# Side-chain edits to an antibody Fv against a YcfA-like protein

The site on this YcfA-like protein from Bacillota posed a mixed chemical problem. Its helices and loops set hydrophobic side chains among acidic and basic ones, so a binder had to cover nonpolar surface while accommodating nearby charges. All structures and binding effects described here were computed, and none was measured.

Target sequence: MLLGKWDKLIRDILSENKNLRFDDLSKALIKMGYKEYQPKSGGSHYTYRKEKCMPITLPKQQPMNKAYIELVSNAVKQYLETEG

Starting Fv: VH: DVQLQESGPSLVKPSQTLSLTCSVTGDSVERGLWSWIRKFPGNRLEYMGYVYYQGNTNYNPSLKSRISITRDTSKNQYYLDLNSVTTEDTATYYCANGGFEYWGQGTLVTVSA VL: DIVLTQSPATLSVTPGNSVSLSCRASQSVYLVLHWYQQKSHESPRLLIKYRDIRNSGIPSRFSGSGSGTDFTLSINSVETEDFGMYFCQQGKRNRQTFGGGTKLEIK

Structure prediction before any mutation:
Amino acid sequence: MLLGKWDKLIRDILSENKNLRFDDLSKALIKMGYKEYQPKSGGSHYTYRKEKCMPITLPKQQPMNKAYIELVSNAVKQYLETEG
Amino acid sequence: DVQLQESGPSLVKPSQTLSLTCSVTGDSVERGLWSWIRKFPGNRLEYMGYVYYQGNTNYNPSLKSRISITRDTSKNQYYLDLNSVTTEDTATYYCANGGFEYWGQGTLVTVSA
Amino acid sequence: DIVLTQSPATLSVTPGNSVSLSCRASQSVYLVLHWYQQKSHESPRLLIKYRDIRNSGIPSRFSGSGSGTDFTLSINSVETEDFGMYFCQQGKRNRQTFGGGTKLEIK
Repeated sequence: MLLGKWDKLIRDILSENKNLRFDDLSKALIKMGYKEYQPKSGGSHYTYRKEKCMPITLPKQQPMNKAYIELVSNAVKQYLETEG
Repeated sequence: DVQLQESGPSLVKPSQTLSLTCSVTGDSVERGLWSWIRKFPGNRLEYMGYVYYQGNTNYNPSLKSRISITRDTSKNQYYLDLNSVTTEDTATYYCANGGFEYWGQGTLVTVSA
Repeated sequence: DIVLTQSPATLSVTPGNSVSLSCRASQSVYLVLHWYQQKSHESPRLLIKYRDIRNSGIPSRFSGSGSGTDFTLSINSVETEDFGMYFCQQGKRNRQTFGGGTKLEIK
């Protein structure tokens, strides 16, 4: 991911832009060091895990529900403040 | 809405441990970052540290040898312990969430013999 | 430590005029720079987070700008309730620091 694209993504997530998509949120979590786990058979939710961070579960959906955008926004805030 | 409230002694003697409680409502201390900040006479603000997921902490290096921040998730509270205080630790102490969007009212702690 | 130098120390303004407050960092803080207002006997109030994102409920007359080491809080058409202290704060890991403040007062 190019630095300019990362900067824009961080800002979009921190402002909780309602047009954010699953792929945007997933890329941000992975860039911040979360490991992605596939849904169990028949499930629709991806799980993201990182040491010292609360796990985050995201559905692959569009439009993305505001609650999930808020979860990832909090993860970005923690990432910028902690750098694990 | 999230509310934070500091409580504890207003007067502490030099060499003792300053201990404060932050009571949180409207959110869980199990999630996010929970901070302590202090304001000295003369309007200087100093970040002290925070506690976060699973009790992990981050401390201002200038305080690292004297500070402990802990939490009690069953009471939804988190705590500041500052050891070996001197008169230079006299300040208004605030608790705040990790984004500093919500602050307590502040509690003045005077360190005096 | 990253030192944040705020200027001017005091800024006198007639309501209705616009002002800019400066915060300079001794080294780059990326975009992790926040602005707070504090009035007498009140807790700090977050105005601008992460350089230029207004906090919820903050009037649009407040805006932030800057890059890396030089940051500006702008207040368009200052209102009487805007007078008070303004602090910048950088939030890099383990090195969070505050500026010394700018007092905004009525001219």

Numbering runs sequentially along each chain. Residues marked heavy or light belong to the binder, and all others to the target. Each design was made from, and compared with, the incumbent, the best design up to that point.

## 1. Heavy Leu33Ser/Tyr53Leu

The predicted effect of heavy Leu33Ser/Tyr53Leu was that binding became neither stronger nor weaker. Heavy Ser33 gave up the leucine's contact with Gln78. In CDR-H2, heavy Leu53 reached Lys52 and Met54 but, unlike the tyrosine, missed Cys53 and Pro55. Partial coverage of this loop seemed tolerable, and the starting design remained the incumbent.

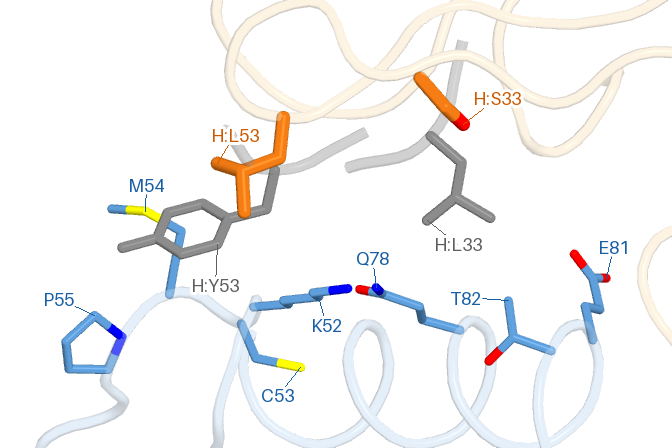
Heavy Leu33Ser/Tyr53Leu near target Lys52 to Pro55 and Gln78, with old side chains gray, new ones orange and target residues blue. Here and below, any dashes link polar atoms that lie close in one sampled model; the text counts only contacts that most of the models share.

## 2. Heavy Glu30Asp and light Arg51Ile

Heavy Glu30Asp with light Arg51Ile gave a predicted interaction that kept the incumbent's strength. Either acid at heavy position 30 only grazed Met54. Light Ile51 removed a positive charge beside Arg11 without forming a stable contact. Any relief of repulsion brought no net gain, and the pair was not retained.

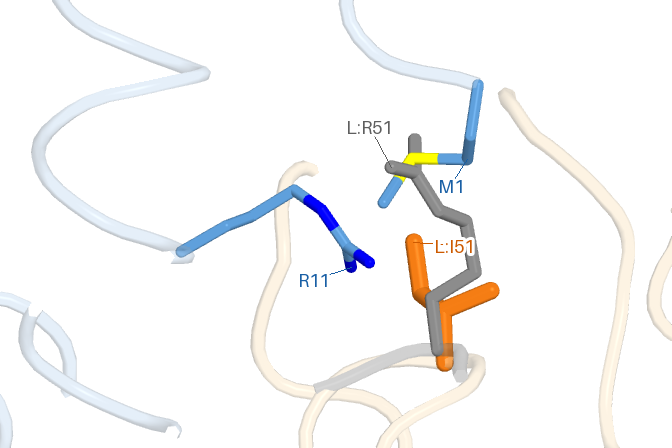
Light Arg51Ile with target Met1 and Arg11.

## 3. Heavy Tyr52Leu and light Arg51Ile

Heavy Tyr52Leu with light Arg51Ile appeared to improve predicted binding. Heavy Tyr52 had rested against Lys52, whereas the leucine only brushed Lys52 and Gln78. The charge clash with Arg11 again disappeared, and the heavy Gly99 backbone gained a hydrogen bond to Glu81. Because light Arg51Ile had brought no gain in design 2, the smaller heavy-chain residue may have helped the Fv settle, though it was never tested alone. Both edits were carried forward.

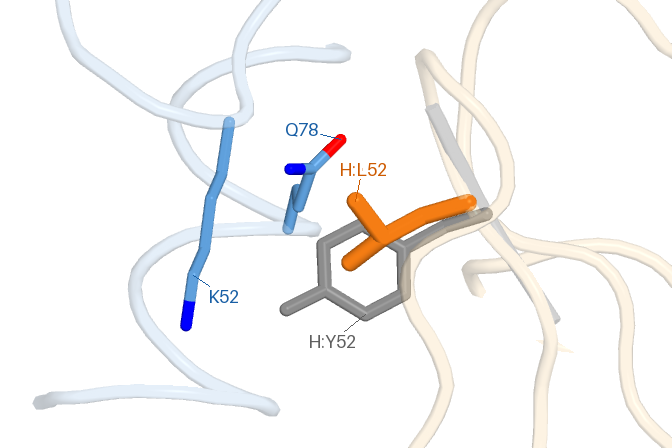
Heavy Tyr52Leu with target Lys52 and Gln78.

## 4. Heavy Tyr53Arg and light Tyr30Phe/Asp52Ser

Following heavy Tyr53Arg and light Tyr30Phe/Asp52Ser, the modelled complex showed greatly impaired binding. Lacking a hydroxyl, light Phe30 lost the hydrogen bond to Asp7 and moved from Asp7 and Leu80 to Trp6. Light Ser52 reduced a salt bridge with Arg11 to a hydrogen bond. Heavy Arg53 held only Met54, possibly repelled by Lys52. Any of these could have contributed, and the incumbent stood.

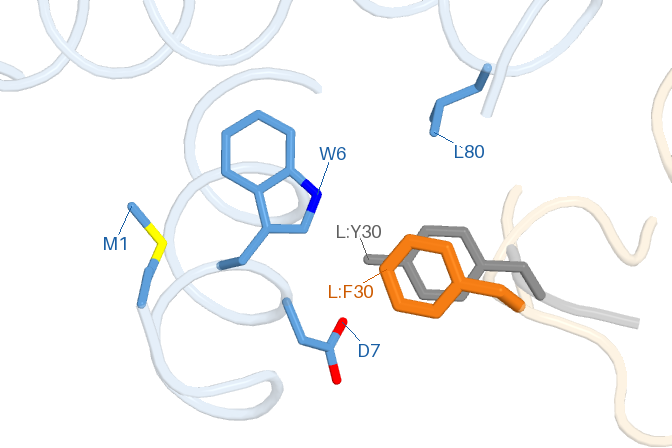
Light Tyr30Phe with target Met1, Trp6, Asp7 and Leu80.

## 5. Heavy Gly98Gln and light Lys92Tyr

The expected effect of heavy Gly98Gln with light Lys92Tyr was stronger binding. In CDR-H3, glutamine replaced a glycine that hardly met Glu81, hydrogen-bonding to the Asn74 backbone and lying along Lys77 and Gln78. In CDR-L3, where lysine had made no lasting contact, tyrosine covered the terminal Gly84 and hydrogen-bonded to its backbone. These additions evidently outweighed losses that included the salt bridge from heavy Glu101 to Lys77. Both edits entered the incumbent.

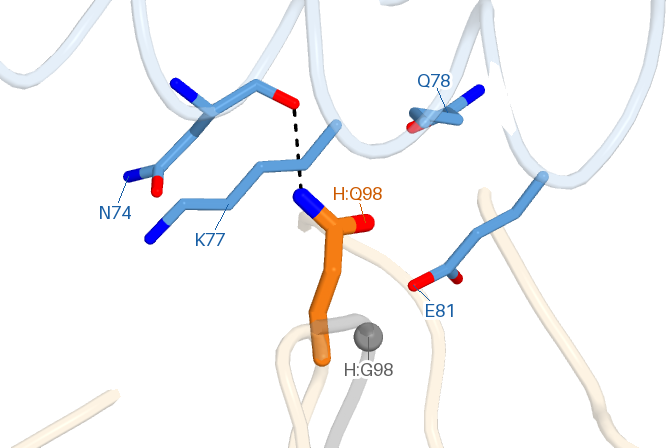
Heavy Gly98Gln with target Asn74, Lys77, Gln78 and Glu81.

## 6. Heavy Arg31Ser/Tyr50Thr and light Leu31Phe

Heavy Arg31Ser/Tyr50Thr with light Leu31Phe left the computed interaction about as strong as the incumbent's. Light Phe31 nestled against Ile10, Arg11, Leu14 and Leu80, a largely nonpolar patch that the leucine had scarcely reached. Heavy Ser31 preserved contact with Met54, but heavy Thr50 lost Thr82. Gains and losses may have cancelled, and the edits were dropped.

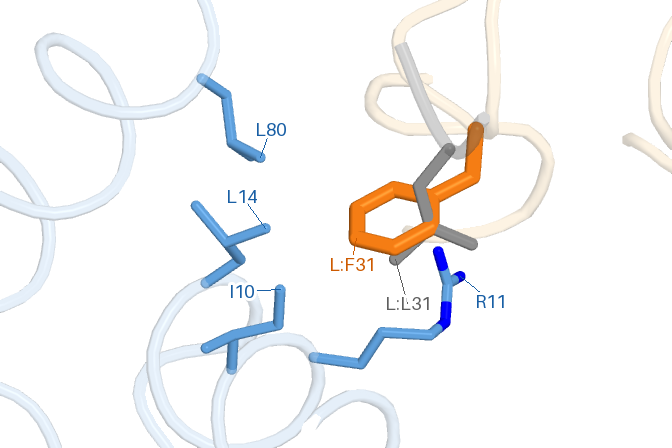
Light Leu31Phe with target Ile10, Arg11, Leu14 and Leu80.

## 7. Heavy Gly32Phe/Asn56Tyr and light Gln96Asn

Heavy Gly32Phe/Asn56Tyr with light Gln96Asn was predicted to improve binding. All the replaced residues had made only marginal contact. Heavy Phe32, in CDR-H1, now spanned Met54, Leu71, Asn74, Ala75 and Gln78, a surface suited to a nonpolar ring. Heavy Tyr56 lay against Lys52, and the shorter amide of light Asn96 hydrogen-bonded to Glu81. Their individual shares were unresolved, and all were carried forward.

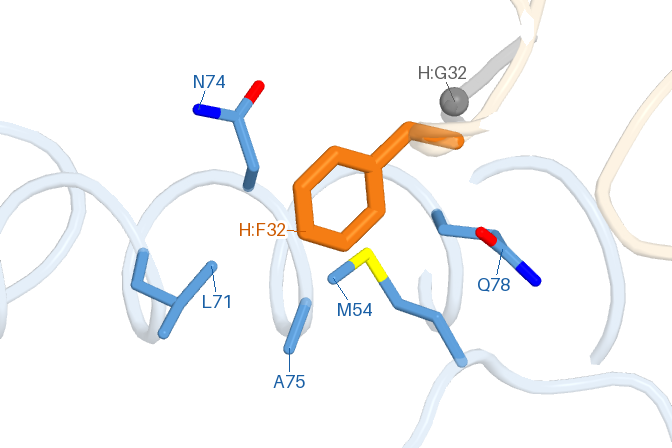
Heavy Gly32Phe with target Met54, Leu71, Asn74, Ala75 and Gln78.

## 8. Light Tyr50Arg/Asp52Ile/Arg93Phe

Following light Tyr50Arg/Asp52Ile/Arg93Phe, predicted binding was severely impaired. The variant could not be placed reliably, so only the old contacts were informative. Light Tyr50 had covered Leu14, Lys77 and Leu80, light Asp52 had paired with Arg11, and light Arg93 had hydrogen-bonded along the backbone of the target's C-terminal end. Changing these together probably removed too much support, and the incumbent was kept.

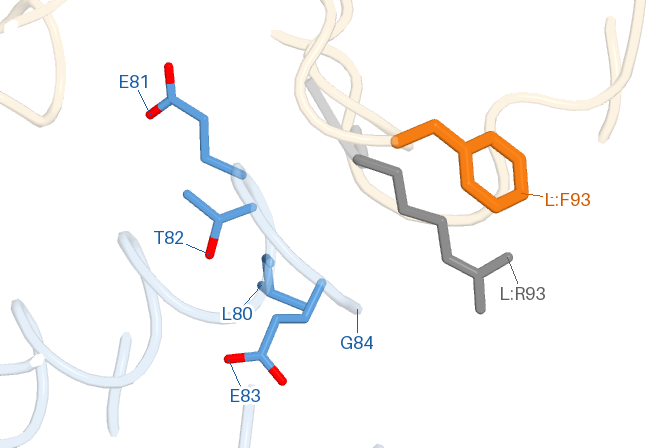
Light Arg93Phe, laid onto the incumbent's pose, with target Leu80 to Gly84.

## 9. Light Arg54Leu/Tyr92Phe

Light Arg54Leu/Tyr92Phe was expected to make binding neither stronger nor weaker. Light position 54 had no steady partner before or after. Light Phe92 still rested on Gly84 without the hydrogen bond, suggesting that the hydroxyl was dispensable. Neither edit was adopted.

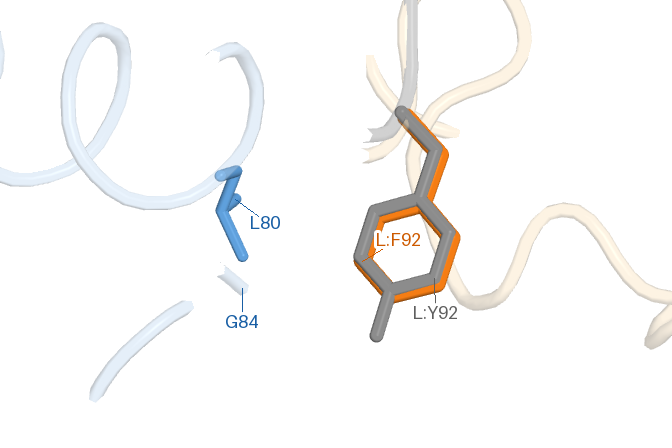
Light Tyr92Phe with target Leu80 and Gly84.

## 10. Heavy Tyr56Trp and light Tyr30Asp

With heavy Tyr56Trp and light Tyr30Asp, the modelled interaction lost strength against the incumbent. Heavy Trp56 maintained contact with Lys52. Light Asp30, however, lost the tyrosine's hold on Asp7 and Leu80, and light Tyr92 left Gly84. A short acid in place of a hydrogen-bond donor near Asp7 was the more plausible cause. The design was set aside.

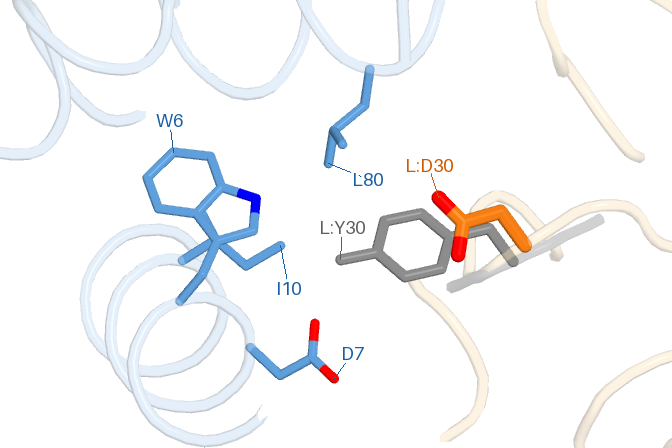
Light Tyr30Asp with target Trp6, Asp7, Ile10 and Leu80.

## 11. Heavy Glu30Asp/Phe32Gly/Gln98Leu

Heavy Glu30Asp/Phe32Gly/Gln98Leu appeared to have little effect on computed binding. Heavy Gly32 surrendered the ring's broad contact, and heavy position 30 stayed unengaged. Heavy Leu98 lay against Asn74, Lys77 and Gln78 without the glutamine's hydrogen bonds. New contacts elsewhere, including light Tyr30 with Ile10, may have compensated, but the tolerance was not clearly explained. The result cautioned against crediting design 7 to heavy Phe32 alone. The incumbent was unchanged.

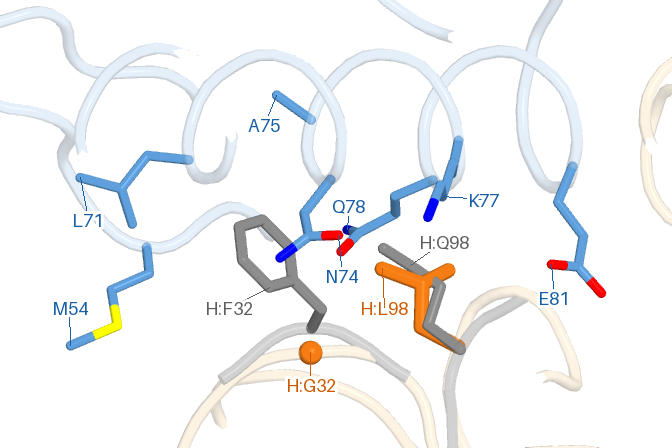
Heavy Phe32Gly/Gln98Leu with target Met54, Leu71, Asn74, Lys77 and Gln78.

## 12. Heavy Leu52Ile and light Tyr50Lys

Following heavy Leu52Ile and light Tyr50Lys, the complex showed much weaker predicted binding. Heavy Ile52 made firmer contact with Lys52. Light Lys50 formed a salt bridge with Asp7 and touched Ile10 and Leu14, but abandoned Lys77, Leu80 and the backbone hydrogen bond to Arg11. Light Tyr30 also lost its hydrogen bond to Asp7. As in design 8, a cation seemed a poor substitute for a ring lying near Arg11 and Lys77. Both edits were discarded.

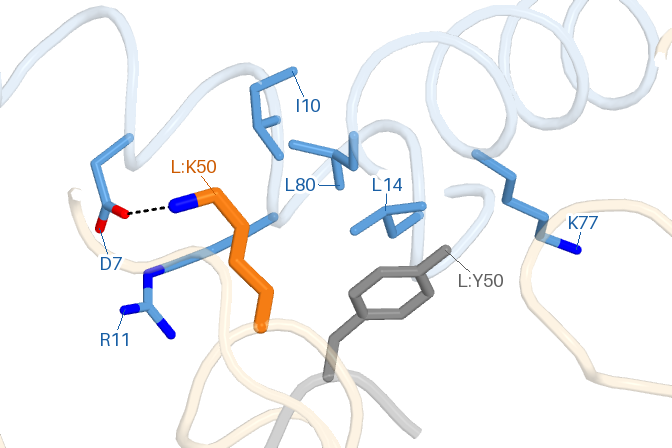
Light Tyr50Lys with target Asp7, Ile10, Arg11, Leu14, Lys77 and Leu80.

## 13. Heavy Tyr53Lys/Tyr56Gly and light Tyr92Ser

The effect of heavy Tyr53Lys/Tyr56Gly with light Tyr92Ser was that predicted binding became far weaker. Heavy Lys53 kept Met54 but lost Cys53 and Pro55, heavy Gly56 released Lys52, and light Ser92 no longer reached Gly84. Stripping aromatic cover from both the loop and the C-terminus probably accounted for the decline, and the incumbent stayed.

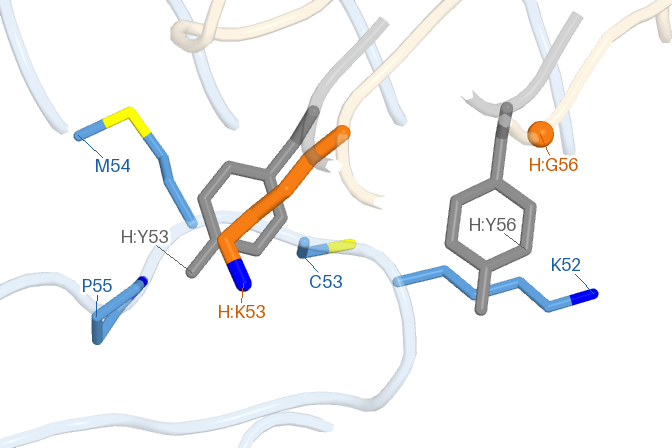
Heavy Tyr53Lys/Tyr56Gly with target Lys52 to Pro55.

## 14. Heavy Phe32Ile and light Arg93Gly

Heavy Phe32Ile with light Arg93Gly gave a predicted interaction weaker than the incumbent's. Heavy Ile32 retained only Asn74. Light Gly93 kept its backbone hydrogen bond to Leu80 but lost Glu81, Glu83 and Gly84. Since removing the heavy Phe32 ring had been tolerated in design 11, the arginine's loss was the likelier cause. Neither edit was kept.

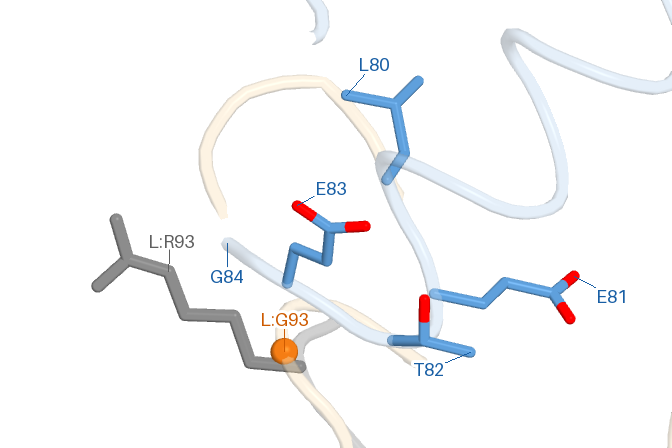
Light Arg93Gly with target Leu80 to Gly84.

## 15. Heavy Phe100Leu/Glu101Gly

Heavy Phe100Leu/Glu101Gly had no apparent effect on modelled binding. Neither CDR-H3 position held the target steadily before or after, consistent with the earlier loss of the Lys77 salt bridge. The incumbent was retained.

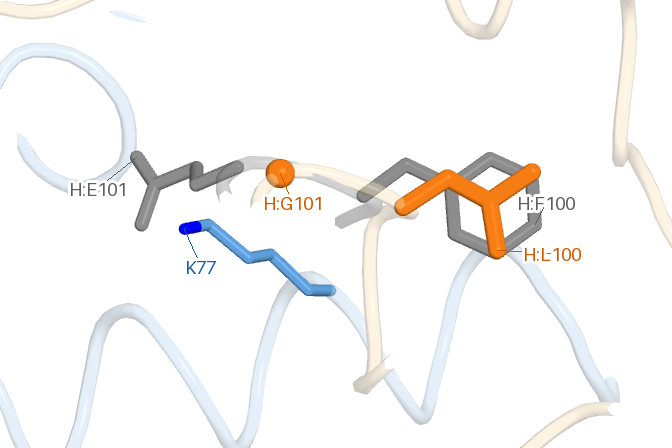
Heavy Phe100Leu/Glu101Gly with target Lys77.

## The final design and what the target favors

Design 7 was the best overall, with a confidently modelled interface and far better predicted binding than the start. It carried heavy Gly32Phe/Tyr52Leu/Asn56Tyr/Gly98Gln and light Arg51Ile/Lys92Tyr/Gln96Asn.

Final sequence: VH: DVQLQESGPSLVKPSQTLSLTCSVTGDSVERFLWSWIRKFPGNRLEYMGYVLYQGYTNYNPSLKSRISITRDTSKNQYYLDLNSVTTEDTATYYCANQGFEYWGQGTLVTVSA VL: DIVLTQSPATLSVTPGNSVSLSCRASQSVYLVLHWYQQKSHESPRLLIKYIDIRNSGIPSRFSGSGSGTDFTLSINSVETEDFGMYFCQQGYRNRNTFGGGTKLEIK

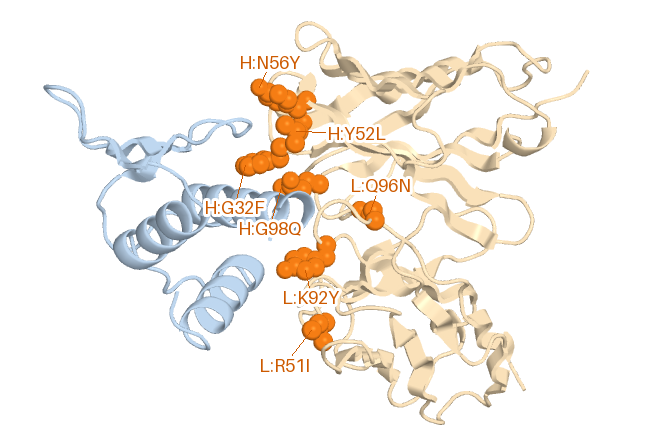
The final complex, with the target pale blue, the binder pale orange and side chains that differ from the start as orange spheres.

Although inferred from combined edits, the predictions favored a light chain with tyrosine at position 50 over Leu14, Lys77 and Leu80, tyrosine at 30 bonding to Asp7, and aspartate at 52 opposite Arg11. At the target's C-terminus they favored an aromatic ring at light 92 and arginine at light 93, with light Asn96 meeting Glu81.

On the heavy chain, they favored uncharged bulk at 53 against the Met54 loop and a ring at 56 beside Lys52. Heavy Phe32 and Gln98 fitted the helix around Asn74 and Gln78, but could be replaced together without evident cost.

The predictions disfavored designs with cations at light 50 or heavy 53, an acid at light 30, or very small residues at light 92 or 93. Edits at positions that stayed clear of the target generally offered little.